# Designing a nanobody against ThiS

Our target is ThiS from Shewanella, a small sulfur carrier protein. The site we are looking at combines the edge of a strand, a helix and the loops beside them.

Target sequence: MSVSNESALIALHVNDSRHQVPQGTTLSELLAILAVDSDSVALVSNGQVIPKSQWQNIACEPNAHIELFGAVAGG

Starting nanobody: QVQLVESGGGLVQPGGSLRLSCVDSRSISSYPQHNWYRQAPGKERELVAALFPGDITGYADSVKGRFTISRDNAKNTVYLQMRDLKPEDTAVYYCNLGLGLYPGGGPWGQGTQVTVSS

In silico complex, binder last:
Amino acid sequence: MSVSNESALIALHVNDSRHQVPQGTTLSELLAILAVDSDSVALVSNGQVIPKSQWQNIACEPNAHIELFGAVAGG
Amino acid sequence: QVQLVESGGGLVQPGGSLRLSCVDSRSISSYPQHNWYRQAPGKERELVAALFPGDITGYADSVKGRFTISRDNAKNTVYLQMRDLKPEDTAVYYCNLGLGLYPGGGPWGQGTQVTVSS
Repeated sequence: MSVSNESALIALHVNDSRHQVPQGTTLSELLAILAVDSDSVALVSNGQVIPKSQWQNIACEPNAHIELFGAVAGG
Repeated sequence: QVQLVESGGGLVQPGGSLRLSCVDSRSISSYPQHNWYRQAPGKERELVAALFPGDITGYADSVKGRFTISRDNAKNTVYLQMRDLKPEDTAVYYCNLGLGLYPGGGPWGQGTQVTVSS
């Protein structure tokens, strides 16, 4: 049986940290990988604010620079 | 503190196979990401395989199709099955448990040497 887990890792940046995720990971899947509450953040990708309604439709790009901002920064 | 113990390294001929194990004295399920890194002498440490939430896996291009990461939650163990080994795979292999926003920020093992040589 061919396994679908042959996805190559791609590199990108989230805030100050380099991350590697499987090719094809959506922004919503990225937040799950990062263990980030999607209701608590705003997301900017390569300088563009990406609305939450689009996160499941947009795949992470190799070498993307993603910034996550707390909507309610309480820690 | 979580302590990780790698095993299964050794000397193997090209084309051979090894299975690395990484045992956690606590629970591996509390970490969102389970990683195998390797570092050859004089080279940067590189991520070779990762297991993400939802049992999604990813591999470095250099090992894709030859290495398989898996886990056994009952044994608190993460595995790296390596097949069709090449001299370029020679390195110290490290297990690491990821913390989401802080890749490489969780506990590391001591490393296990894999040497592929005729």

We number sequentially along each chain, without an antibody numbering scheme. The structures and binding effects we will see are plausible, but they are computed rather than measured.

At the start, the binder's CDR2 covers target Leu9, Pro22 and Ile33 and forms backbone hydrogen bonds with Ser7 and Leu9. Its CDR3 reaches target His19, Leu34 and Val36. Each step alters the best design so far, which we call the template.

## P32E and L101A

In CDR1, Pro32 only grazes target Ile33, while in CDR3, Leu101 rests on target Leu34 and Val36. With these substitutions, predicted binding is much weaker, and no reliable pose emerges. Alanine may leave a hydrophobic patch uncovered, though the glutamate could also be responsible.

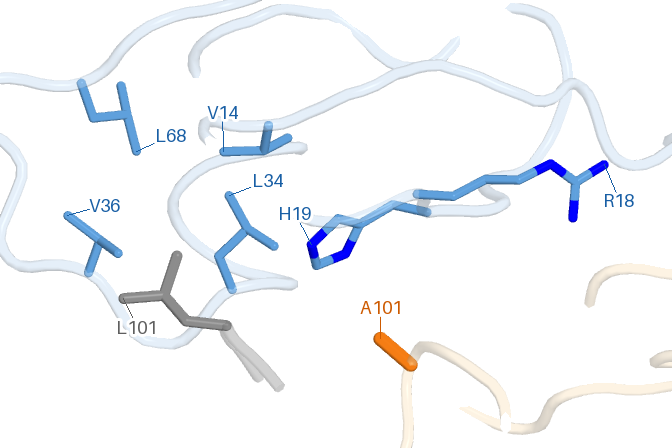
L101A overlaid on the template's pose near target Leu34 and Val36, with the old side chain gray, the new one orange and target residues blue. Each close-up shows one of several predicted models, with close polar atoms joined by dashes; the description keeps to bonds found in a majority of the models.

## P32R and G58R

Pro32 now becomes arginine, as does CDR2's Gly58, which brushes target Ser7, Leu9 and Pro22. Predicted binding is sharply reduced. We have no trustworthy complex to inspect, but a long, charged side chain may not fit where glycine sat.

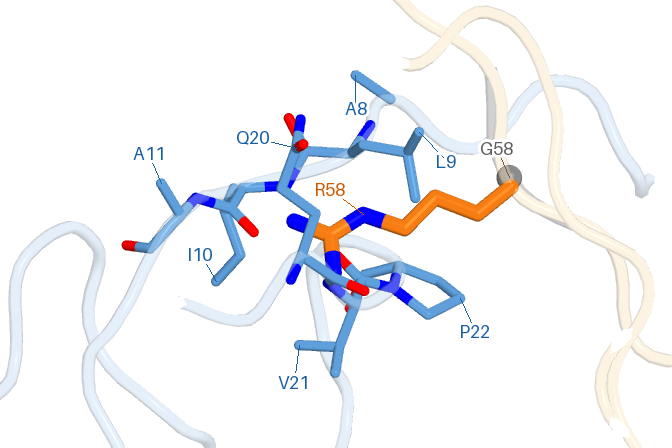
G58R overlaid on the template's pose near target Leu9 and Pro22.

## Q33V and L101Y

Gln33 in CDR1 lightly touches target Ile33, and Leu101 still lies against target Leu34 and Val36. Here predicted binding is far weaker, with no convincing placement. A rigid tyrosine ring may suit that patch poorly, although we cannot separate the substitutions.

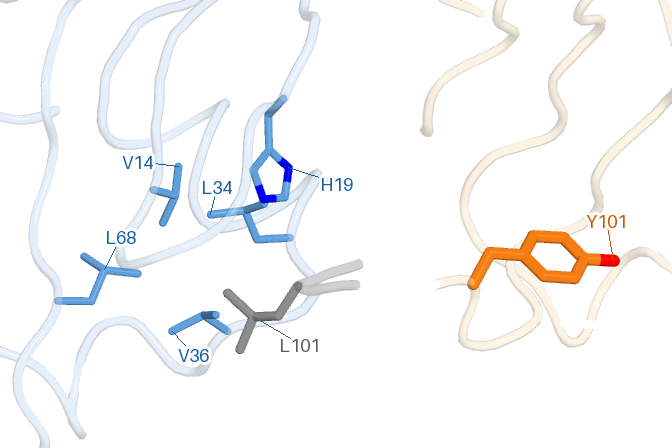
L101Y overlaid on the template's pose near target Val14, Leu34 and Val36.

## P53V and I56L

Within CDR2, Pro53 sits against target Ile33, and Ile56 against target Pro22. Predicted binding is improved, so we have a new template. Val53 touches both Ala32 and Ile33 on the target, and Leu56 shifts to Glu29. Together they probably cover the helix better.

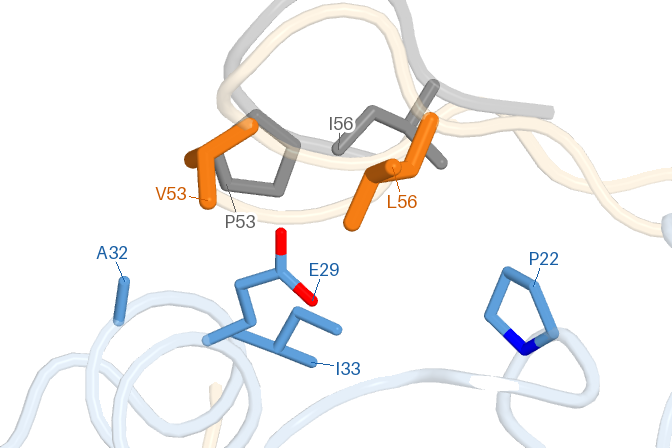
P53V and I56L beside target Pro22, Glu29, Ala32 and Ile33.

## G54L

Gly54, also in CDR2, has no consistent contact with the target. With leucine there, predicted binding is stronger, and we keep it. Leu54 lies against target Glu29. Remember that glutamate has a hydrocarbon stem beneath its charge, and covering that stem probably explains the gain.

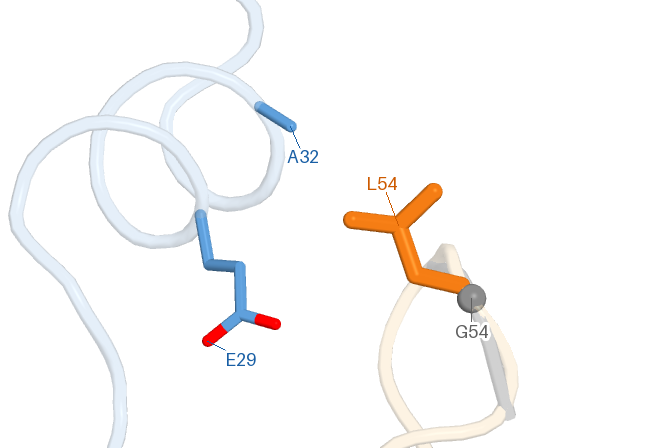
G54L beside target Glu29 and Ala32.

## F52A and G58F

Phe52 in CDR2 spans target Leu9, Pro22 and Ile33, while Gly58 skims Ser7, Leu9 and Pro22. This step leaves predicted binding greatly reduced and the pose uncertain. Removing a central ring could open a cavity, and adding one at 58 could crowd the strand.

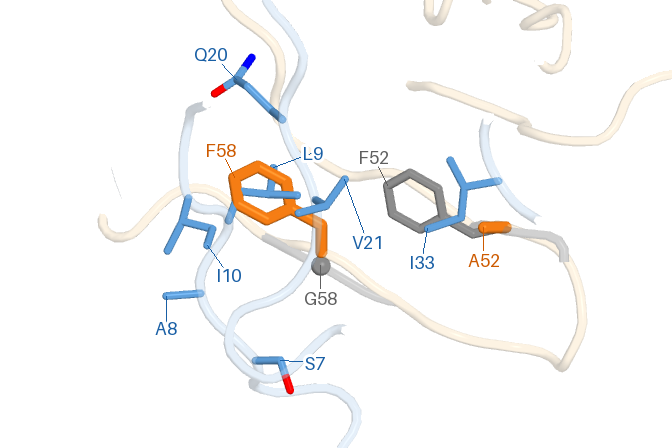
F52A and G58F overlaid on the template's pose near target Leu9, Val21 and Ile33.

## G58Y and Y59R

Next to the lightly contacting Gly58, CDR2's Tyr59 touches target Glu6 and pairs its backbone with Ser7 and Leu9. Predicted binding is again far weaker, without a dependable pose. Every bulky replacement at 58 has gone this way, suggesting a lack of room, though each came with another substitution.

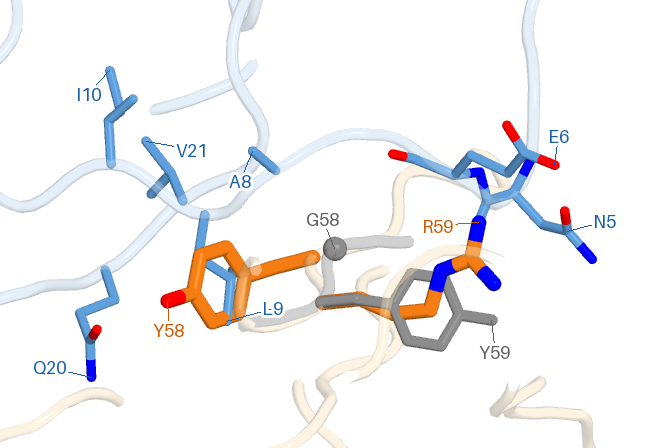
G58Y and Y59R overlaid on the template's pose near target Glu6, Ala8 and Leu9.

## L54F and G100N

Leu54 rests on target Glu29, and CDR3's Gly100 just brushes target His19, Ile33 and Leu34. The pair makes predicted binding much weaker. Yet Phe54 adds target Ala32, Asn100 meets Leu34, and Phe52 gains Val21. The contacts do not explain this result; perhaps CDR3 needs glycine's flexibility.

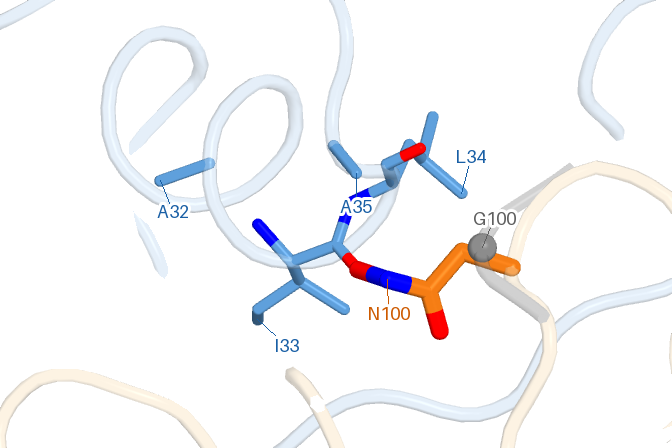
G100N beside target Ile33, Leu34 and Ala35.

## T57R and L101M

Thr57 in CDR2 now only skims target Asn5, Ser7 and Pro22, and Leu101 covers target Leu34 and Val36. For this pair, predicted binding is improved, and both enter the template. Arg57 remains peripheral. Met101 keeps leucine's contacts, reaches target Val14 and hydrogen-bonds through its backbone to His19. Its longer, flexible chain probably fits the patch better, though we have not tested it alone.

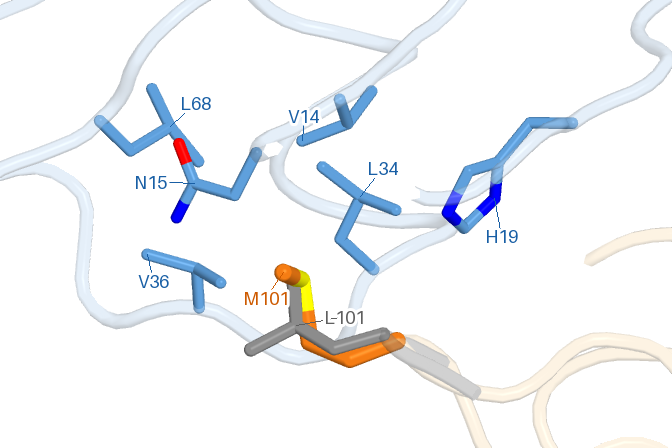
L101M beside target Val14, His19, Leu34 and Val36.

## Y59E and G100P

Tyr59 touches target Glu6 and pairs with the strand, while Gly100 lies loosely by target His19, Ile33 and Leu34. Predicted binding is greatly reduced. Glu59 keeps the backbone pairing but loses Glu6, possibly through charge repulsion. Pro100 meets target Ala35 and Leu56 gains Ile33, but Met101 loses Val36 and its His19 bond. Proline may be distorting CDR3.

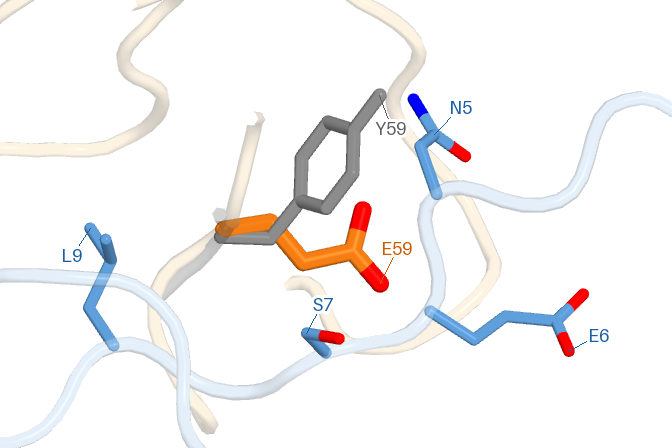
Y59E beside target Glu6, Ser7 and Leu9.

## Y59V and G104S

We return to Tyr59, against target Glu6, Ser7 and Leu9, and add CDR3's Gly104, which has no stable contact. Now predicted binding is stronger, and both substitutions stay. Val59 preserves tyrosine's contacts, while Ser104 remains free. Target Glu6 trades binder Lys64 for Arg57 and Thr68, and Leu56 gains target Ile33. Valine, compact and suited to strands, may let Glu6 settle closer, though serine could contribute indirectly.

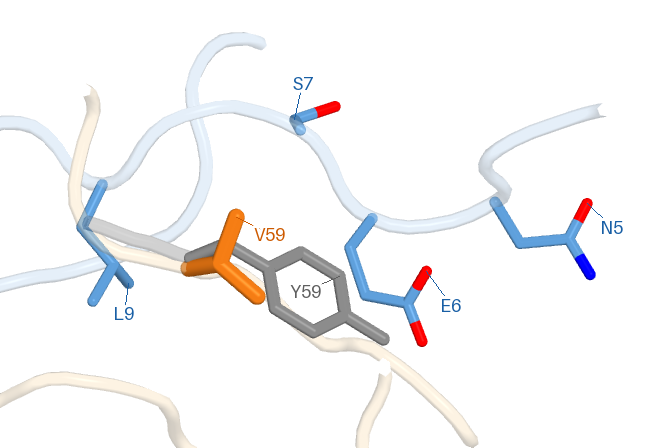
Y59V beside target Glu6, Ser7 and Leu9.

## V59I

Val59 touches target Glu6 and pairs with Ser7 and Leu9. Adding one carbon leaves predicted binding essentially unchanged, so valine stays. Ile59 makes the same contacts, Arg57 gains a backbone bond to target Ser7, and Leu56 loses Ile33. Either beta-branched side chain seems to serve.

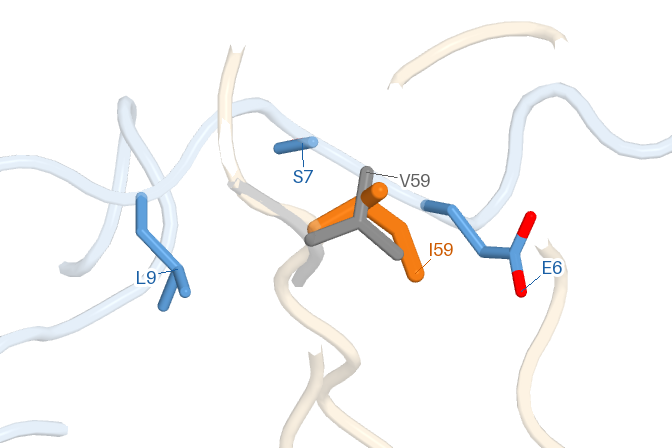
V59I beside target Glu6, Ser7 and Leu9.

## V59Y and G100Y

Val59 lies along the same target strand, and Gly100 grazes target His19, Ile33, Leu34 and Ala35. With tyrosine at both, predicted binding is far weaker. Tyr59 retains valine's contacts, and Tyr100 leans on Leu34 and Ala35. However, framework Thr68 and Ile69 lose target Glu6, and Met101 loses a backbone bond to Leu34. The rings may be displacing their neighbors.

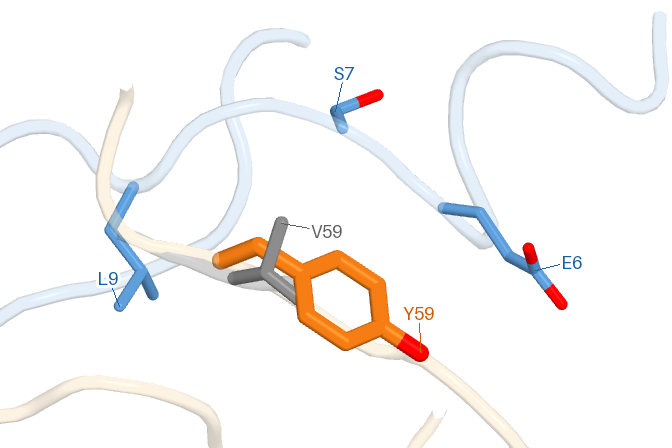
V59Y beside target Glu6, Ser7 and Leu9.

## V53G and M101L

Val53 covers target Ala32 and Ile33. Met101 touches target Val14, Leu34 and Val36, with backbone bonds to His19 and Leu34. Predicted binding is sharply reduced. Gly53 makes no lasting contact, Leu101 keeps only its packing against Leu34, and Phe52 loses target Leu9. Shortening both side chains probably loosens both loops' hold.

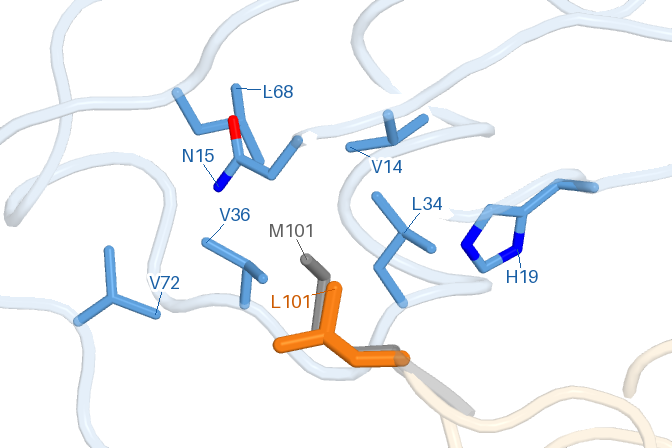
M101L beside target Val14, His19, Leu34 and Val36.

## F52Y and L54E

Phe52 sits over target Leu9, Pro22 and Ile33, and Leu54 over target Glu29. Here predicted binding is weaker. Tyr52 keeps those contacts and adds a hydrogen bond to the backbone of target Gln20, but Glu54 brings a negative charge close to Glu29. Repulsion is the likelier cause.

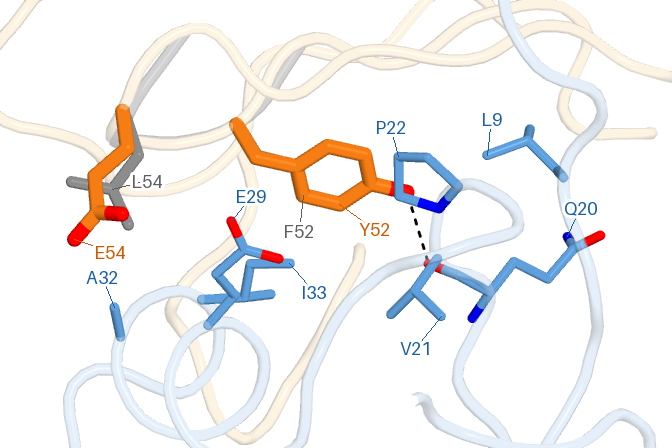
F52Y and L54E beside target Leu9, Gln20, Glu29 and Ile33.

## L56K and G100S

Leu56 touches target Glu29 and Ile33, while Gly100 skims target His19 and Ile33 through Ala35. The change makes predicted binding much weaker. Lys56 forms a salt bridge with Glu29 and meets target Pro22 and Thr25, but leaves Ile33. Ser100 only brushes Ile33, and Met101 loses target Val14, Val36 and its backbone bond to Leu34. The salt bridge apparently cannot offset those losses.

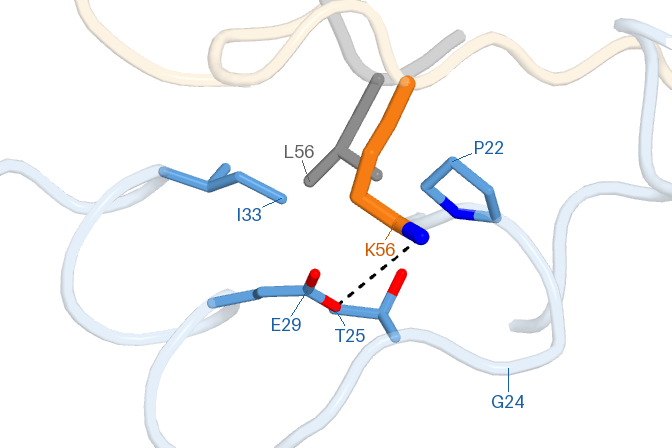
L56K beside target Pro22, Thr25, Glu29 and Ile33.

## The resulting design and what ThiS favors

Our best design carries P53V, G54L, I56L, T57R, Y59V, L101M and G104S. Its predicted binding is far stronger than the starting nanobody's, and its interface is modelled with confidence.

Final nanobody: QVQLVESGGGLVQPGGSLRLSCVDSRSISSYPQHNWYRQAPGKERELVAALFVLDLRGVADSVKGRFTISRDNAKNTVYLQMRDLKPEDTAVYYCNLGLGMYPSGGPWGQGTQVTVSS

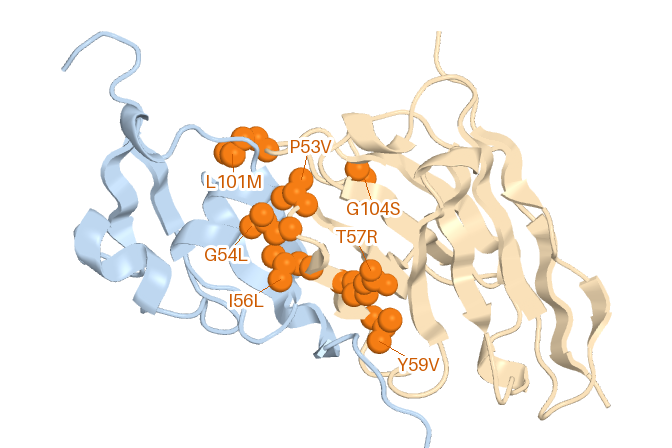
The final complex, with the target pale blue, the binder pale orange and side chains that differ from the start as orange spheres.

So what does this target want? The predictions favor a largely hydrophobic CDR2: an aromatic ring at binder position 52 over target Leu9, Pro22 and Ile33, and aliphatic side chains at 53, 54 and 56 along the helix. At 59 they favor valine or isoleucine, with the backbone paired to target Ser7 and Leu9. In CDR3, they favor methionine at 101, reaching target Val14, Leu34 and Val36.

They argue against negative charge facing target Glu6 or Glu29, and against replacing binder Gly58 or Gly100, although all that evidence comes from paired substitutions. And a new hydrogen bond or salt bridge is no guarantee of stronger predicted binding when contacts nearby are lost or like charges meet.